The target is a bacterial ferrous iron transporter FeoA-like domain-containing protein.

Target sequence: MKLTELKRGESAKIVKIGKIGELKKRLVDMGVTAGEIIKLERNAPLGDPQEFIVKSTNIAIRKQDAQNIEIEIDG

Starting nanobody, numbered sequentially along the chain: EVQLVESGGGVVQPGGSLRLSCAASGFTFSDSYMYWYRQAAGIERELIASISDLGTPKLVDSVKGRFTISRDNSENTMYLQMNSLRAEDTGLYYCASLPMSGGIALIPELYWGQGTLVTVSS

Here is the predicted structure of the unmutated complex.
């Protein structure tokens, strides 16, 4: 499933990071790659960007780019 | 250093119009999400409009149809066009920014301007 489909408070494992231009390099440089757990903390009040926790760090990702990150929910 | 400077506030009669500007520096404006907040006396600051780095506007229901948010990346400036102003629109209007780089903000943090006063009175 896509990262944009994660519900608030849910966590998932990143399966694949698709084509998202320079964002992919930025995520890899901070250690966010396949196998990492990512949690949707909240949507912004108007729905974009989406705010996540990964590797104990809050990050905001443009919703358009989050559509190209594949996840799986464990359990 | 991130700086946001609002301008265009003033005194206007009910039904009037006002255009606010927010001049930005110290970050890559074209990569940022930008916001307008307002604060009436004795009330918490409230979000009223946002505009994405791609130029997609969103407004809260209380100002939809009356306010328009826009941006000009060549001038590093965001605008708020306020039409059909009402007494309840009176307040201090703040520009805010969420700088992003390559579609991501690490440890996301809003940066704030000092505000511009809008007074709607007869």
């Amino acid at each position: 499933m896509k990262l944009t489909e994660l519900k608030r408070g849910e966590s998932a494992k990143i399966v694949k990071i698709g084509k998202i231009g320079e964002l992919k390099k930025r995520l890899v440089d901070m250690g966010v790659t396949a196998g990492e757990i990512i949690k949707l903390e909240r949507n912004a009040p108007l729905g974009d960007p989406q705010e996540f926790i990964v590797k104990s760090t809050n990050i905001a990702i443009r919703k358009q780019d989050a559509q190209n990150i594949e996840i799986e929910i464990d359990g | 250093e991130v700086q946001l400077v609002e301008s265009g506030g003033g005194v206007v009669q009910p039904g009037g119009s006002l255009r606010l500007s927010c001049a930005a520096s110290g970050f890559t404006f074209s990569d940022s999400y930008m916001y307008w907040y307002r604060q009436a006396a004795g009330i918490e600051r409230e979000l009223i409009a946002s505009i994405s780095d791609l130029g997609t506007p969103k407004l809260v229901d209380s100002v939809k149809g009356r306010f328009t948010i826009s941006r000009d990346n060549s001038e590093n400036t965001m605008y708020l066009q306020m039409n059909s102003l009402r007494a309840e629109d009176t307040g201090l209007y703040y520009c805010a920014s969420l700088p992003m780089s390559g579609g991501i903000a690490l440890i996301p943090e809003l940066y704030w301007g000092q505000g511009t006063l809008v007074t709607v009175s007869s």

All structures and binding outcomes here are computed predictions, not measurements.

## Mutant 1: Y33W

The binder's Y33, in CDR1, hydrogen-bonds to target D48 and rests against D48, P49 and R62. Think of Y33W as neutral for predicted binding, leaving the starting design as the baseline. Tryptophan keeps that packing but loses the hydrogen bond, and binder D53 stops packing against target R62. An aromatic ring may matter more here than the hydroxyl.

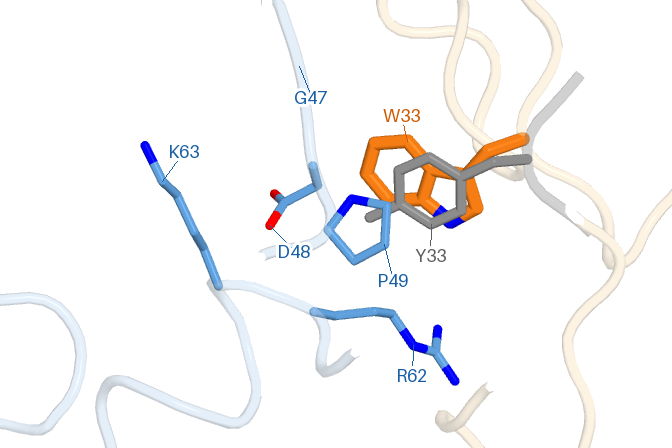
Y33W near target G47, D48, P49, R62 and K63, with the old side chain gray, the new one orange and target residues blue. These views use one predicted model apiece and draw its polar contacts as dashes; the discussion ignores those that don't recur across predictions.

## Mutant 2: L54W and G103I

L54 in CDR2 grazes target R62 and Q64, while G103 in CDR3 lightly contacts target L23, A60, I61, R62 and D65. Our model suggests that the pair hinders recognition of the target, and neither is kept. No reliable pose emerges. Added bulk may crowd the interface, but the two effects cannot be separated.

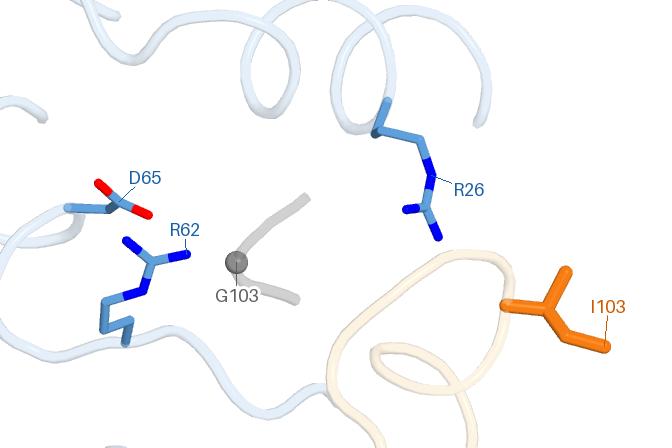
G103I overlaid on the baseline pose, with target R26, R62 and D65.

## Mutant 3: I104K and L106S

In CDR3, I104 sits against target L23, R26 and I59, and L106 against target M30. This mutant's predicted grip is looser than before, so the baseline stands. Its placement is uncertain, but two polar side chains probably suit this largely hydrophobic patch poorly.

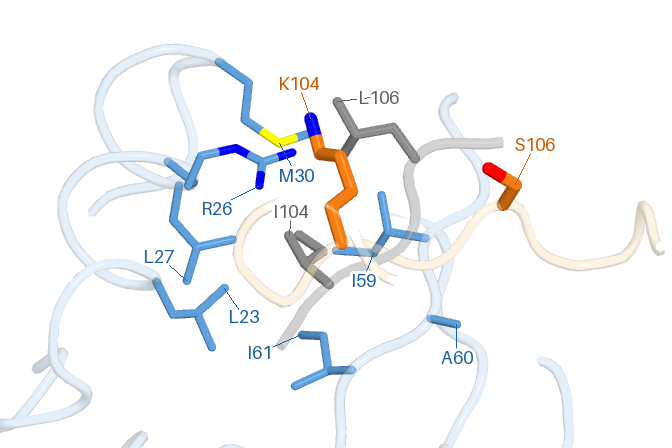
I104K and L106S overlaid on the baseline pose, with target L23, R26, M30 and I59.

## Mutant 4: G102R

G102 in CDR3 only brushes target L23 and R26. The model flags G102R as likely to leave affinity about the same, and it is not adopted. Arginine packs against target E22 and forms a salt bridge with it, but also approaches target R26. Attraction and repulsion may cancel.

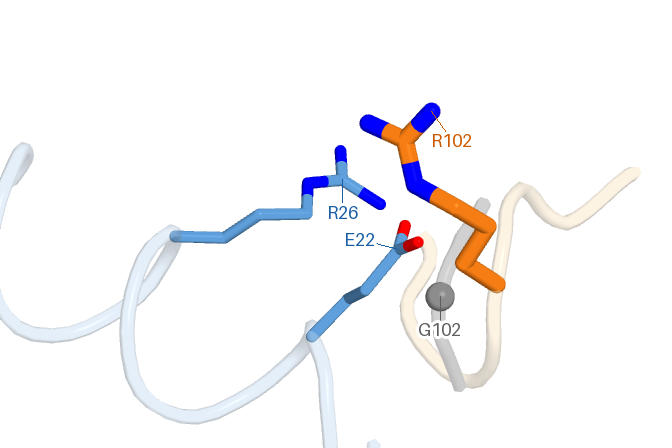
G102R with target E22 and R26.

## Mutant 5: S50H

S50 in CDR2 makes marginal contact with target L46. The computed verdict on S50H is neutral for binding, so serine stays. Histidine reaches target L46 and D48, while binder D53 loses its packing against target R62, perhaps an even trade.

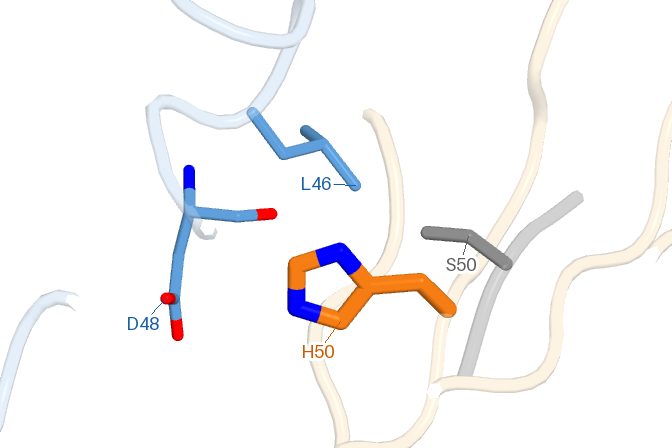
S50H with target L46 and D48.

## Mutant 6: I104A and A105S

Binder I104 contacts target L23, R26 and I59, and its neighbor A105 shares a backbone hydrogen bond with target A60. Think of this pair as making little difference to modelled binding; the baseline is unchanged. A104 retains only I59, S105 preserves the backbone bond, and binder L106 gains contact with target R26. That contact may help offset the smaller side chain at 104.

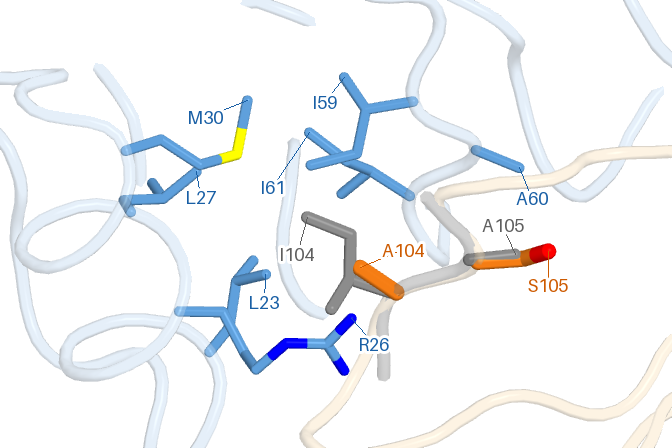
I104A and A105S with target L23, R26, I59 and A60.

## Mutant 7: P108M

P108 in CDR3 lies against target strand residues E51, N58 and A60. Our model suggests that P108M has little effect on recognition, and proline stays. Methionine keeps E51 and A60 but loses N58, and binder L106 comes away from target M30. The interface appears to tolerate some loss of packing here.

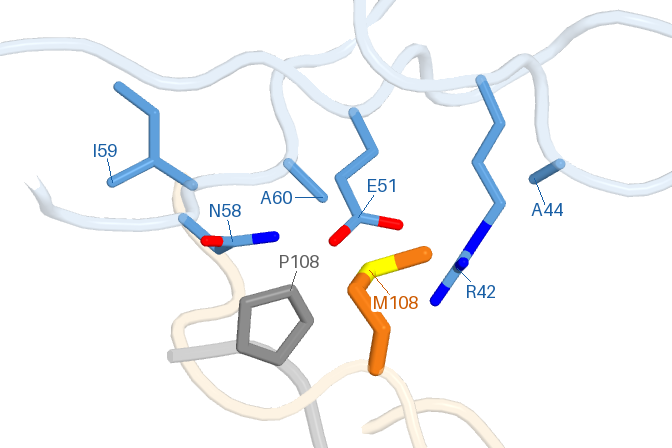
P108M with target E51, N58, I59 and A60.

## Mutant 8: A105V

Binder A105 pairs with target A60, backbone to backbone. The A105V mutant's expected grip is looser than the baseline's, and it is set aside. The model cannot place it reliably. Since serine is tolerated alongside I104A, branched valine may be too bulky where the chains meet.

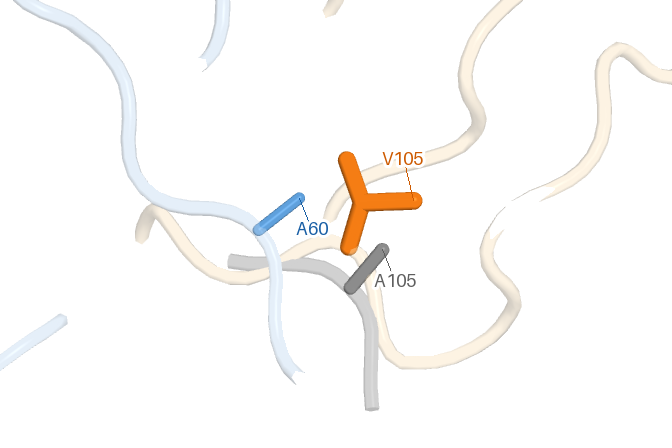
A105V with target A60.

## Mutant 9: I107G

I107 in CDR3 forms a backbone hydrogen bond with the backbone of target N58. The model flags I107G for a large affinity gain, and it becomes the baseline. Glycine makes the same bond, so the contacts do not explain the gain. Removing isoleucine may relieve strain in the loop.

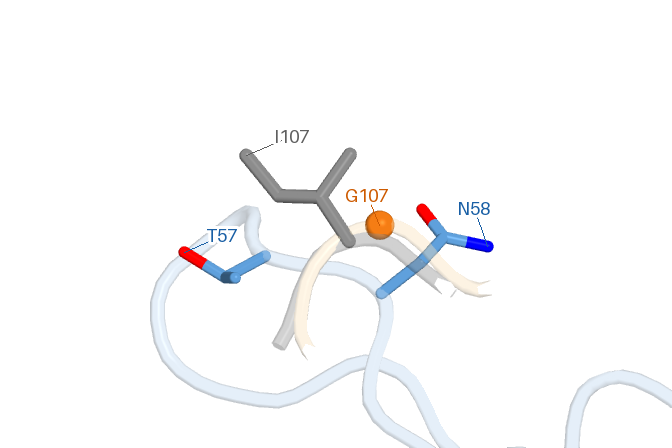
I107G with target T57 and N58.

## Mutant 10: Y33D

Binder Y33 covers target D48, P49 and R62 and hydrogen-bonds to D48. The predicted verdict on Y33D is strongly destabilizing for binding, so tyrosine stays. There is no dependable pose to inspect. Unlike tryptophan, aspartate gives up the aromatic surface, and its charge probably repels D48.

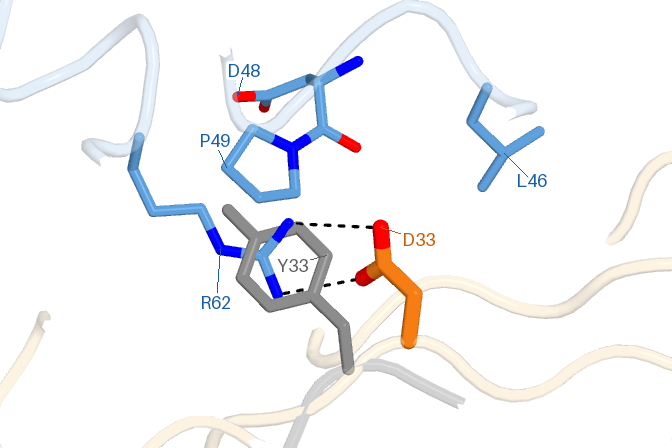
Y33D with target L46, D48, P49 and R62.

## Mutant 11: I104S and A105V

In this baseline, binder I104 touches target L23, R26, I59 and I61, while A105 bonds to the backbone of target A60. Think of the pair as a major downgrade to predicted binding; neither is carried forward. The bound arrangement is unresolved. A105V is already unfavorable alone in the starting design, and serine at 104 may add a loss of hydrophobic packing.

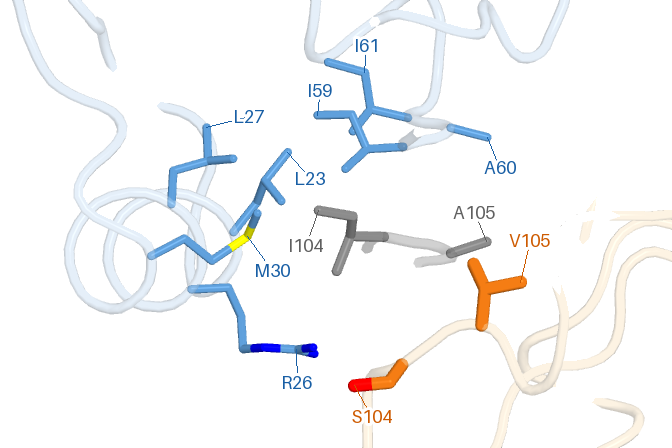
I104S and A105V overlaid on the baseline pose, with target L23, R26, I59, A60 and I61.

## Mutant 12: S101P

S101 in CDR3 hydrogen-bonds through its backbone to target R26. Our model suggests that S101P enhances recognition, and it joins I107G in the baseline. The bond persists, and binder M100 now meets target P49. Proline's restricted backbone may hold the loop in a shape suited to binding.

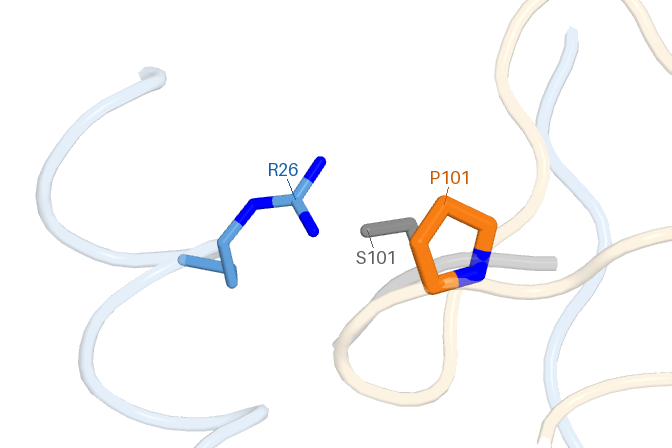
S101P with target R26.

## Mutant 13: P101Y

Binder P101 holds the backbone hydrogen bond to target R26. With P101Y, the modelled grip is far looser than before, so proline remains. The bond survives, but binder M100 loses target P49 and binder I104 loses target I61. These losses elsewhere in the loop suggest that position 101 acts through CDR3 shape.

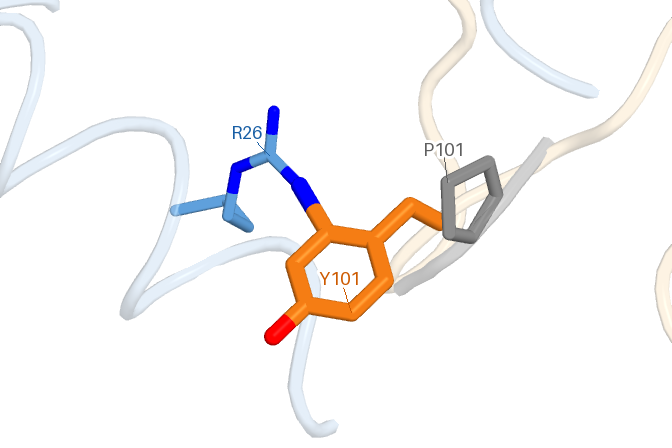
P101Y with target R26.

## Mutant 14: G107L

Binder G107 pairs with the backbone of target N58. The model flags G107L as roughly neutral for affinity, and the baseline keeps glycine. Leucine preserves the bond. Because it is as large as isoleucine, the earlier penalty probably reflects isoleucine's branching next to the backbone more than its size.

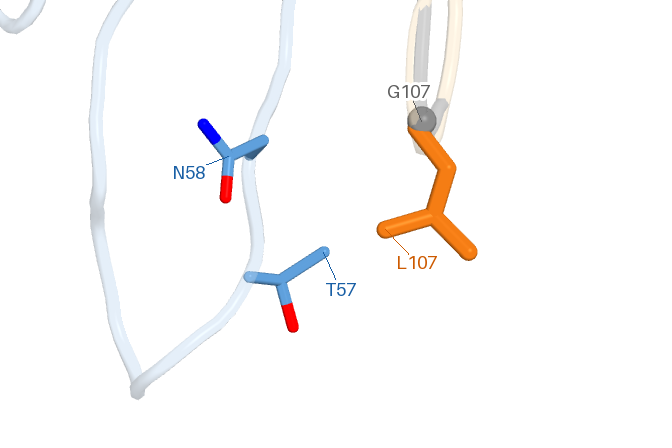
G107L with target T57 and N58.

## Mutant 15: K58R and G107Q

The binder's K58, in CDR2, leans on target L46 and hydrogen-bonds to its backbone, while binder G107 bonds to the target's N58. The computed verdict on the pair is stabilizing for binding, and both enter the baseline. Arginine loses the L46 hydrogen bond but packs against target L46 and D48, forming a salt bridge with D48. Glutamine keeps the backbone bond. The salt bridge is a plausible cause, though neither mutation is tested alone.

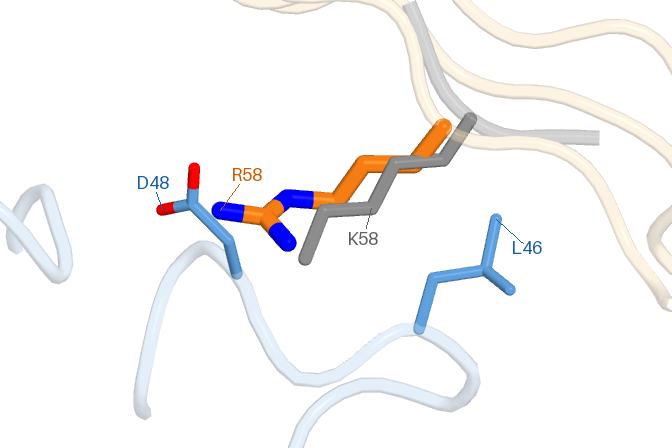
K58R with target L46 and D48.

## Mutant 16: S52L

S52 in CDR2 just reaches target D48. Think of S52L as a downgrade to predicted binding, so it is left out. Leucine packs against D48, and binder L98 gains contact with target P49. These added contacts do not explain the decline, though covering a carboxylate with a nonpolar group may carry a desolvation cost.

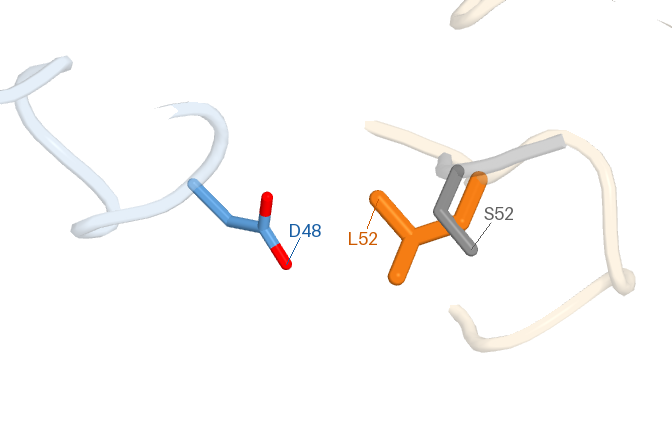
S52L with target D48.

## The resulting design and what the target favors

The best design overall is mutant 15, which carries K58R, S101P and I107Q relative to the start. It is predicted to bind far better than the starting nanobody, with a confidently modelled interface.

Final sequence: EVQLVESGGGVVQPGGSLRLSCAASGFTFSDSYMYWYRQAAGIERELIASISDLGTPRLVDSVKGRFTISRDNSENTMYLQMNSLRAEDTGLYYCASLPMPGGIALQPELYWGQGTLVTVSS

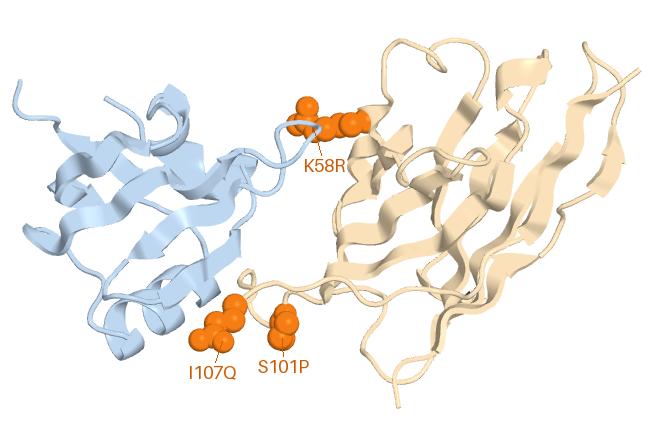
The whole final complex, with the target pale blue, the binder pale orange and side chains that differ from the start as orange spheres.

Around the target's P45–P49 loop and R62, the predictions favor an aromatic residue at binder position 33, supported by complementary charges. Binder D53 pairs with target R62, and binder R58, favored together with Q107, pairs with target D48. Framework L47 adds hydrophobic contact with target P45 and L46.

Along the target's N58–I61 strand and nearby helix, they favor a CDR3 anchored by backbone hydrogen bonds from positions 101, 105 and 107. That means proline at 101, a small residue at 105, and glycine, leucine or glutamine in preference to isoleucine at 107. Binder M100, I104, L106 and P108 supply nonpolar packing, with some tolerance at 104 and 108.

The predictions argue against aspartate at binder position 33, leucine at 52, tyrosine at 101 and valine at 105. They also disfavor enlarging 54 and 103 together, or making both 104 and 106 polar. Extra contacts at 50, 52 or 102 bring no predicted gain, whereas both single mutations that improve modelled binding appear to act through the shape of CDR3.